Student: The target is endoribonuclease YbeY from the Patescibacteria group, with this sequence: MLLVRDFKTKIKISKIGYEKIADFALGKNFELSLVFVGKKKIHDLNLKFRQKDKPTNILSFPLSKNEGEIFICPAVAKKEIKIVEKPLDEYIKYLFIHGITHLKGFDHGSKMEREEEKIRRKFLKKRFSL

The starting design is this 78-residue minibinder: MDENSTLERRMSMELDGSVADGTVEKVPRRARLTVRVTRPDGSTEDRTVDDTVENDEDAERQMRVTQFHILGGKVYAA

Tutor: Every structure and binding outcome here is a computed prediction, untested by experiment.

Student: Does p.Met1Gln make the binder–target association less stable?

Tutor: Yes, it is predicted to become less stable. The binder's first residue sits in a loop and has no lasting contact with the target as either Met or Gln, so the contacts don't explain the drop. The starting design remains the baseline.

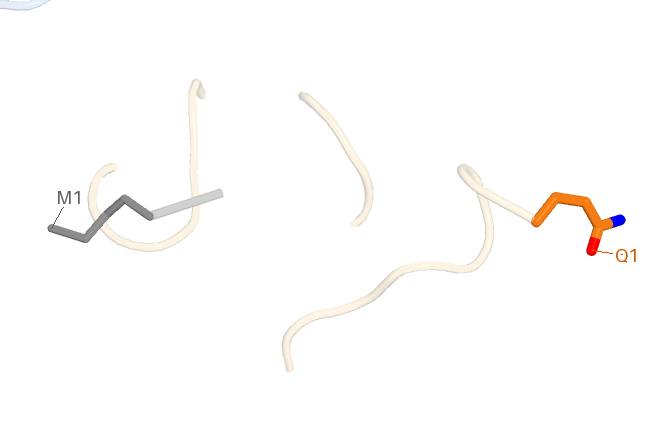
p.Met1Gln with the old binder laid onto the new pose and no target residue close enough to draw; close-ups show old side chains gray, new ones orange and target residues blue. In every panel, a dashed line is a polar contact in that particular model; only those that persist from model to model count as bonds in the text.

Student: Would p.Glu25Ile be expected to bind less well than the baseline?

Tutor: Yes, weaker binding is predicted. The swap replaces an acid with a hydrophobic side chain on the binder's second strand. Neither engages the target, so the cause is unclear. Glu25 stays.

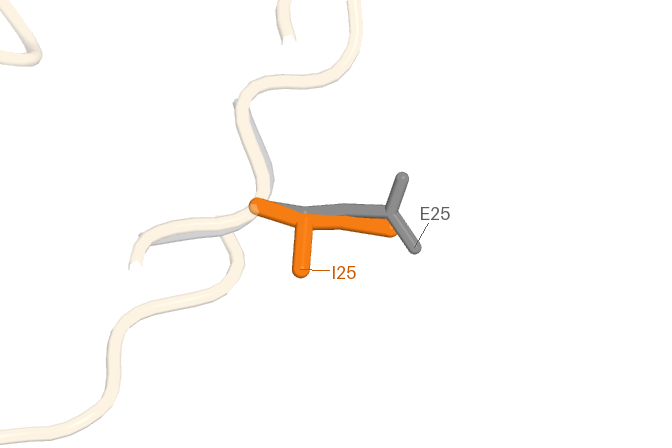
p.Glu25Ile, with no target residue near enough to draw.

Student: Would p.Tyr76Asp/p.Ala77Asp be expected to raise or lower binding?

Tutor: Lower it sharply, most likely. In the binder's tail loop, Tyr76 rests against the target's Pro62 and His102 and forms a backbone hydrogen bond with its Ser60. Asp76 keeps the latter two contacts but loses Pro62. Asp77 still lies against the target's Arg50, adding a salt bridge to it and a backbone hydrogen bond to His102. Losing the ring or crowding acids together may outweigh those gains, but I can't separate the swaps. Neither is kept.

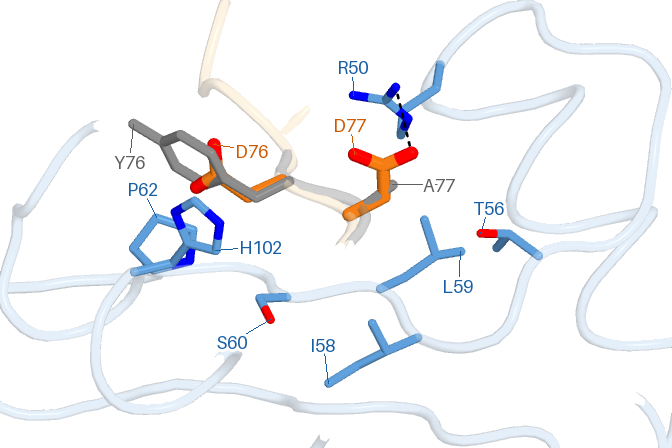
p.Tyr76Asp/p.Ala77Asp with target residues including Arg50, Ser60, Pro62 and His102.

Student: Does p.Asp58Val/p.Ala77Trp reduce predicted affinity?

Tutor: Yes, predicted affinity decreases. Val58, on the binder's helix, touches the target's Phe7 as Asp did. Trp77 stays against the target's Arg50 and adds a backbone hydrogen bond to its His102. Meanwhile, the binder's Glu57 loses its salt bridge with the target's Arg5, which may cost more than some new packing along the helix repays. The baseline stands.

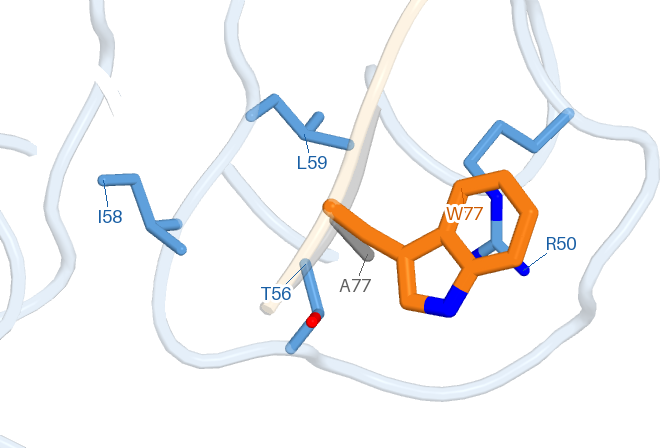
p.Ala77Trp beside the target's Arg50, Thr56, Ile58 and Leu59.

Student: Hypothetically, would p.Gln62Met make the binder worse or better?

Tutor: Better, in the prediction. Gln62, on the binder's helix, only grazes the target's Lys41, Leu45 and Phe49, whereas Met settles against Leu45 and Phe49. A flexible, nonpolar side chain plausibly suits that greasy patch better than an amide. The binder's Arg61 also gains contacts with the target's Ser33 and Val35. This variant becomes the baseline.

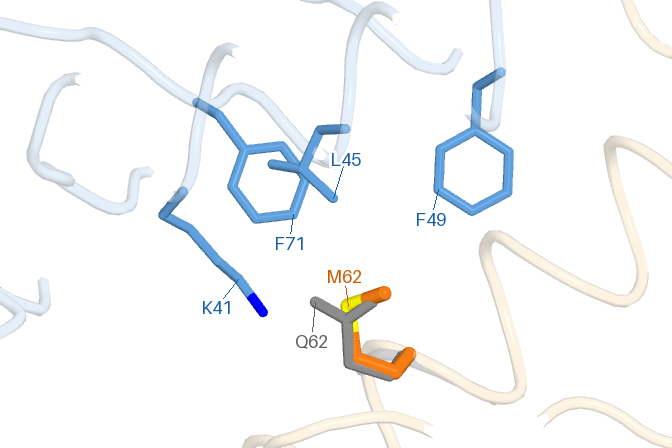
p.Gln62Met with the target's Lys41, Leu45, Phe49 and Phe71.

Student: Is it true that p.Glu54Gln/p.Asp58Ser would leave binding unaffected?

Tutor: No, predicted binding drops steeply. The binder's loop residue 54 and helix residue 58 both still touch the target's Phe7, but they lose their negative charges near a basic stretch of the target. The binder's Arg61 now sits close to the target's Arg5, a like charge, and leaves its Phe71. The binder's Arg64 also loses the target's Leu63 and Glu69. The acids may have been balancing the positive charge here. Glu54 and Asp58 are retained.

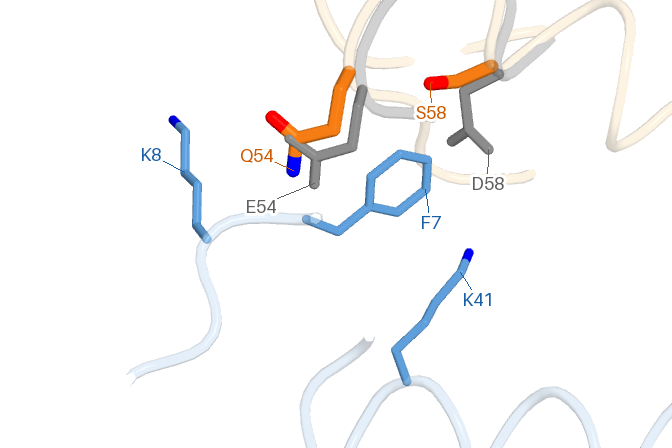
p.Glu54Gln/p.Asp58Ser with the target's Phe7, Lys8 and Lys41.

Student: Does p.Pro28Gly/p.Asp58Glu make the association less stable?

Tutor: No, the modelled association becomes more stable. Glu58 keeps the contact with the target's Phe7 and, being a carbon longer than Asp, reaches its Lys41 for a salt bridge. The binder's Thr52 lets go of Lys41, and its Glu54 leaves Phe7. Binder residue 28 lies in a loop and engages nothing either way. The bridge is a tempting explanation, though the swaps come together and neither can take the credit. Both join Met62 in the new baseline.

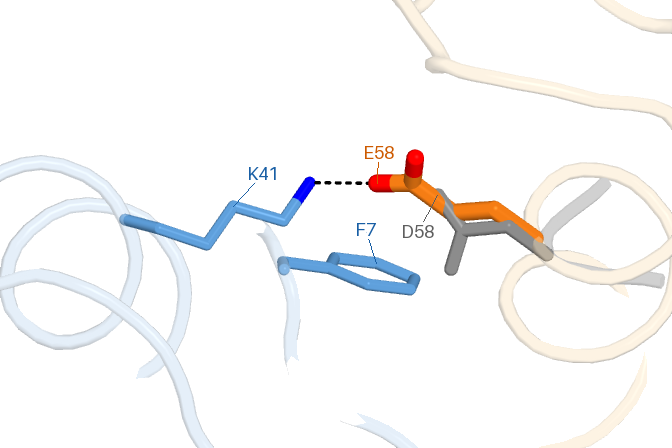
p.Asp58Glu with the target's Phe7 and Lys41.

Student: Should p.Asp51Tyr/p.Ala78Thr bind less well than that baseline?

Tutor: No, comparable binding is expected. Asp51, on the binder's fourth strand, has a salt bridge with the target's Lys48, while Tyr merely brushes Lys48 and Phe49. At the binder's tip, Thr78 turns Ala's glancing contacts into a hydrogen bond with the target's Asn57 and a backbone one with its His108. Loss and gain may cancel, or both may be minor. The baseline is unchanged.

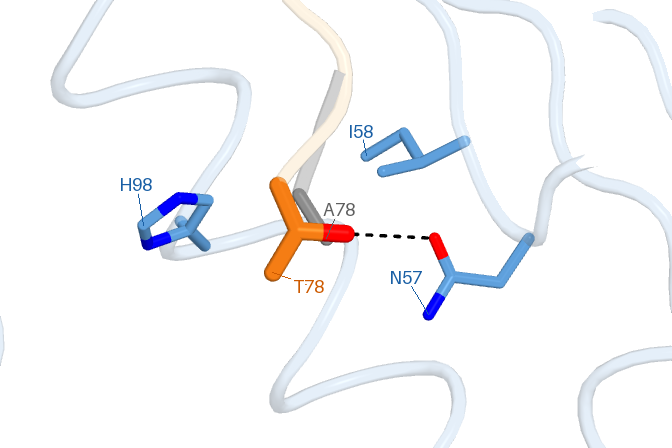
p.Ala78Thr with the target's Asn57, Ile58 and His98.

Student: Would p.Glu58Asp/p.Met62Trp be expected to raise or lower binding?

Tutor: Neither, most likely. Asp58 keeps the target's Phe7 but loses the bridge to its Lys41, and bulky Trp62 finds no stable contact where Met touched the target's Leu45 and Phe49. There may be compensation: the binder's Glu54 returns to Phe7, and its Val75 gains a backbone hydrogen bond to the target's Arg50. So neither lost interaction looks indispensable. Glu58 and Met62 stay.

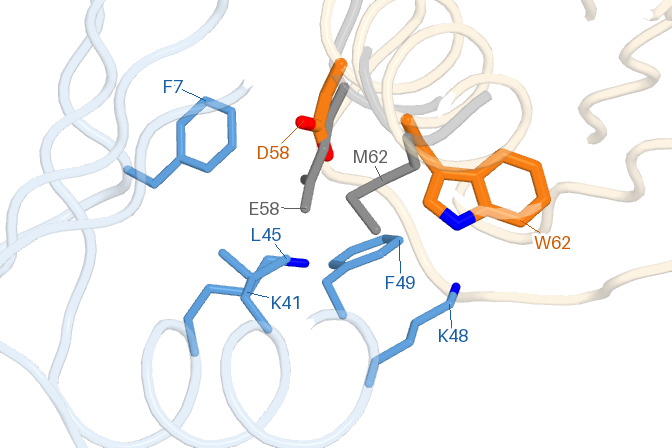
p.Glu58Asp/p.Met62Trp with the target's Phe7, Lys41, Leu45, Lys48 and Phe49.

Student: Does p.Val65Ile reduce predicted affinity?

Tutor: No, computed affinity seems steady. Val65, on the binder's helix, nestles among the target's Phe49, Phe61, Glu69 and Phe71, and Ile has the same partners. This largely aromatic patch apparently accepts either branched hydrophobic residue without rewarding the extra carbon. Val65 remains.

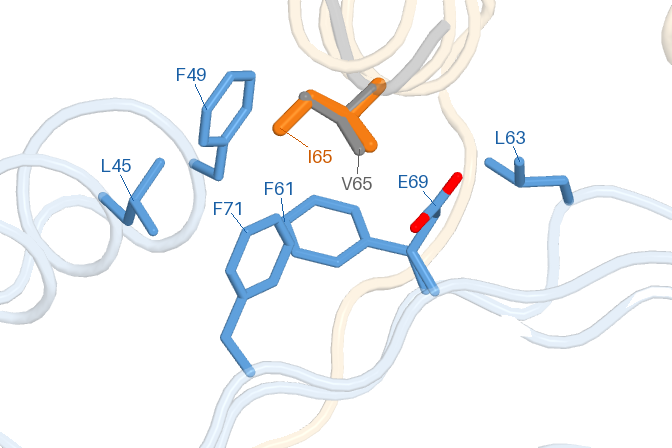
p.Val65Ile with target residues including Phe49, Phe61, Glu69 and Phe71.

Student: Would p.Val24Leu/p.Glu60Ala make the binder worse or better?

Tutor: Neither, according to the prediction. Position 24 on the binder's second strand and position 60 on its helix have no persistent target contact before or after. The binder's Glu54 regains the target's Phe7, to no evident benefit. The swaps are not carried forward.

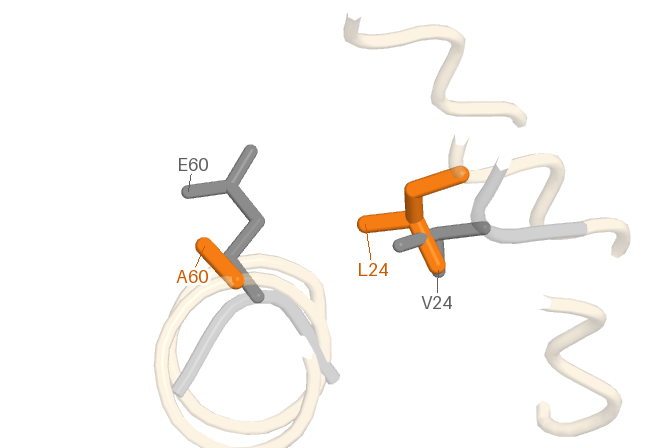
p.Val24Leu/p.Glu60Ala, with no target residue close enough to show.

Student: Is it true that p.Glu58Met/p.Met62Gly would leave binding unaffected?

Tutor: No, binding is expected to drop. Met58 touches the target's Phe7 but cannot form a salt bridge with its Lys41, which pairs with the binder's Glu54 instead. Gly62 gives up the target's Leu45 and Phe49, and the binder's Arg61 slips off its Phe71. The Asp58/Trp62 variant tolerates similar losses at 58 and 62, so the difference may lie in removing the acid, or in glycine's tendency to loosen a helix. The baseline holds.

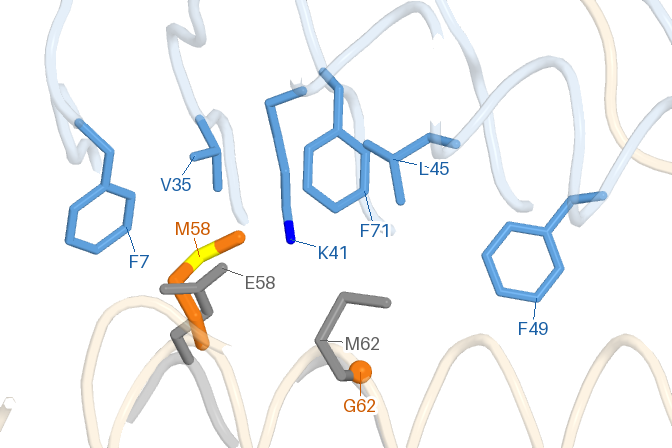
p.Glu58Met/p.Met62Gly with target residues including Phe7, Lys41, Leu45 and Phe49.

Student: Does p.Phe68Pro make the association less stable?

Tutor: Yes, far less stable in the model. The binder's Phe68 lies across the target's Phe61, Pro62 and Leu63, and Pro reaches only Leu63. The damage spreads: the binder's Met13, Glu58 and Met62 lose the target's Leu63, Lys41 and Leu45, respectively. Proline removes a broad ring and cannot donate a helical backbone hydrogen bond, so lost packing and a distorted helix probably both contribute. Phe68 stays.

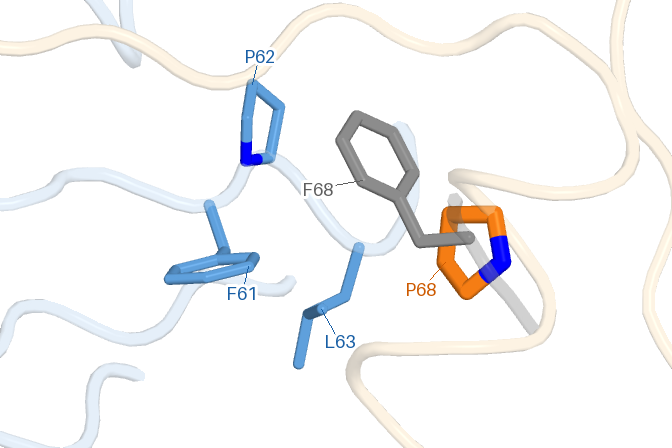
p.Phe68Pro with the target's Phe61, Pro62 and Leu63.

Student: Would the p.Glu57Thr variant be expected to bind less well than the baseline?

Tutor: Yes, weaker binding is predicted. Glu57, on the binder's helix, both leans on the target's Arg5 and forms a salt bridge with it. Thr touches Arg5 and nearby Phe7 but has no charge to offer, and the binder's Arg61 loses the target's Val35 and Phe71. I infer that the acid pairs with Arg5 while helping to seat Arg61, a helical turn away. Glu57 is retained.

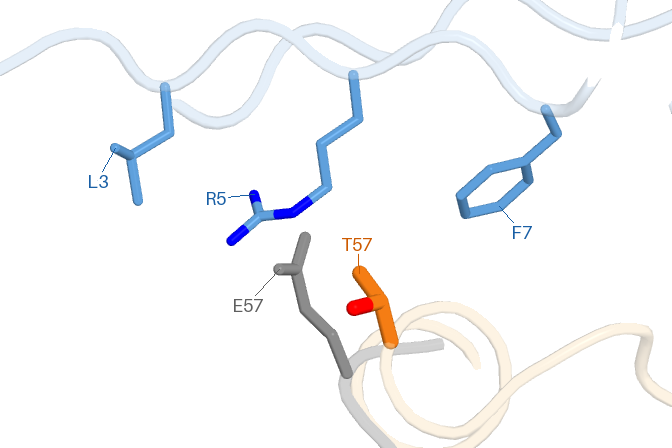
p.Glu57Thr with the target's Leu3, Arg5 and Phe7.

Student: Would p.Asp51Asn/p.Arg61Ala be expected to raise or lower binding?

Tutor: Lower it, most likely. Asn51 trades the salt bridge with the target's Lys48 for a hydrogen bond. Arg61 stretches over the target's Val35, Glu69 and Phe71 and pairs with Glu69's charge, whereas Ala hardly reaches Glu69. The binder's Met62 shifts from the target's Phe49 to its Lys41 and Phe71. The Tyr51 variant loses the Lys48 bridge without a net cost, so I suspect Arg61 more, though this pair doesn't isolate it. Neither swap is kept.

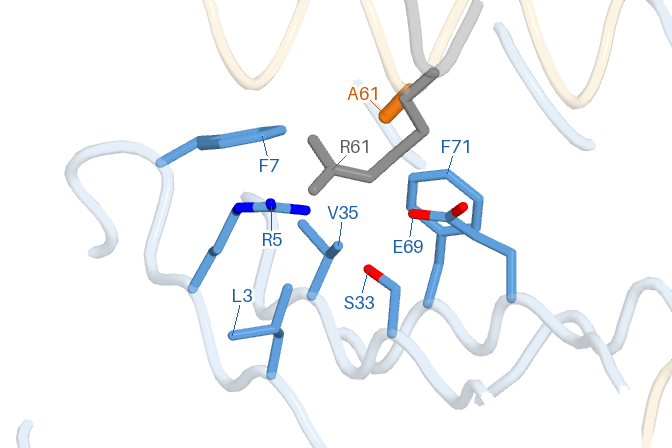
p.Arg61Ala with target residues including Val35, Glu69 and Phe71.

Student: Does p.Arg61Glu reduce predicted affinity?

Tutor: Yes, predicted affinity falls sharply. Glu61 puts a negative charge near the target's Glu69, Arg's former partner, and abandons its Val35 and Phe71. It does touch the target's Phe7, hydrogen-bond to its Ser33 and form a salt bridge with its Arg5, but the binder's Glu57 loses its own Arg5 bridge. The likely result is repulsion and lost packing, with one bridge merely replacing another. Arg61 stays.

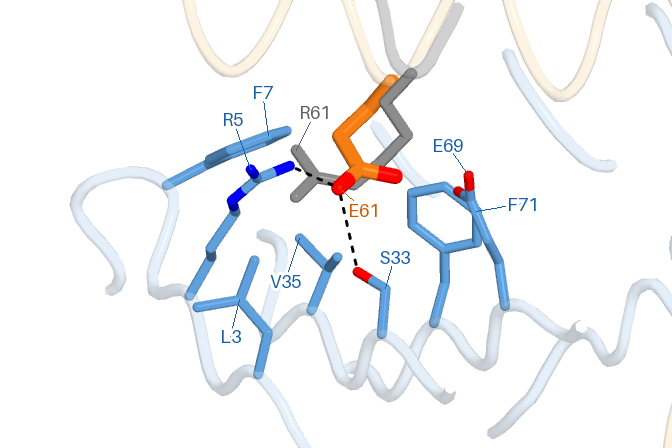
p.Arg61Glu with target residues including Arg5, Ser33, Val35, Glu69 and Phe71.

Student: Hypothetically, would p.Glu57Trp/p.Tyr76Leu make the binder worse or better?

Tutor: Much worse, by prediction. Trp57 spreads over the target's Arg5, Phe7, Ser33 and Val35 but forfeits the salt bridge, and the binder's Arg61 loses the target's Val35 and Phe71, as with Thr57. Leu76 preserves Tyr's contacts with the target's Ser60, Pro62 and His102. The binder's Ala77 gains a backbone hydrogen bond to His102, but its Lys74 loses a salt bridge with the target's Asp107. Either swap could contribute, and neither is kept.

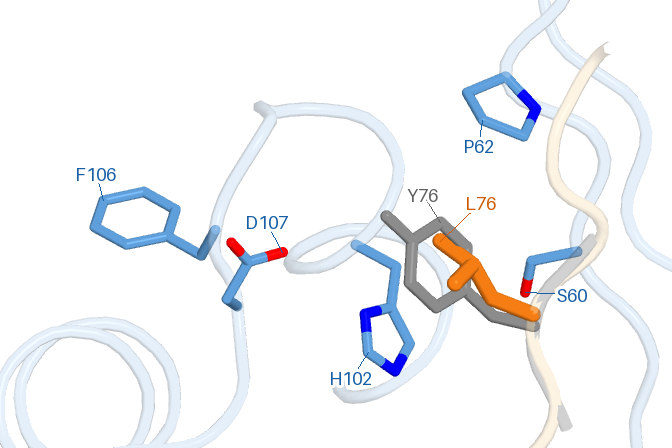
p.Tyr76Leu with the target's Ser60, Pro62, His102, Phe106 and Asp107.

Student: Which design comes out best overall?

Tutor: The one carrying p.Pro28Gly/p.Asp58Glu/p.Gln62Met. It is predicted to bind far better than the start, with a confidently modelled interface. Its sequence is: MDENSTLERRMSMELDGSVADGTVEKVGRRARLTVRVTRPDGSTEDRTVDDTVENDEEAERMMRVTQFHILGGKVYAA

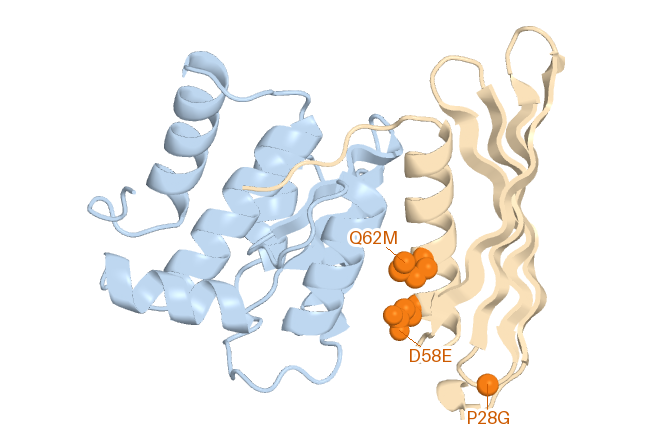
The whole final complex, with the target pale blue, the binder pale orange and the side chains that differ from the start as orange spheres.

Student: What does this target want from a binder?

Tutor: The predictions favor an intact helix with a charged end and a nonpolar face. At the charged end, they favor Glu57 against the target's Arg5, an acid at 58 near its Phe7 and Lys41, and Arg61 lying over its Val35 and Phe71 to pair with its Glu69.

On the nonpolar face, they favor Met over Gln at 62, beside the target's Leu45 and Phe49, Val or Ile at 65 among its aromatic rings, and Phe68 against its Phe61, Pro62 and Leu63.

In the tail, the best design keeps Lys74 paired with the target's Asp107, Val75 and Ala77 against its Arg50, and Tyr76 along its Ser60, Pro62 and His102. Variants replacing Tyr76 or Ala77 fare worse, though always alongside another swap.

The predictions argue against proline at 68, reversing the charge at 61 and removing the acid at 57. Paired swaps also cast doubt on uncharged residues at 58, glycine at 62 and adjacent acids in the tail. Extra contacts bring no reliable gain when they disturb existing charge pairs, and even swaps away from the interface can weaken predicted binding.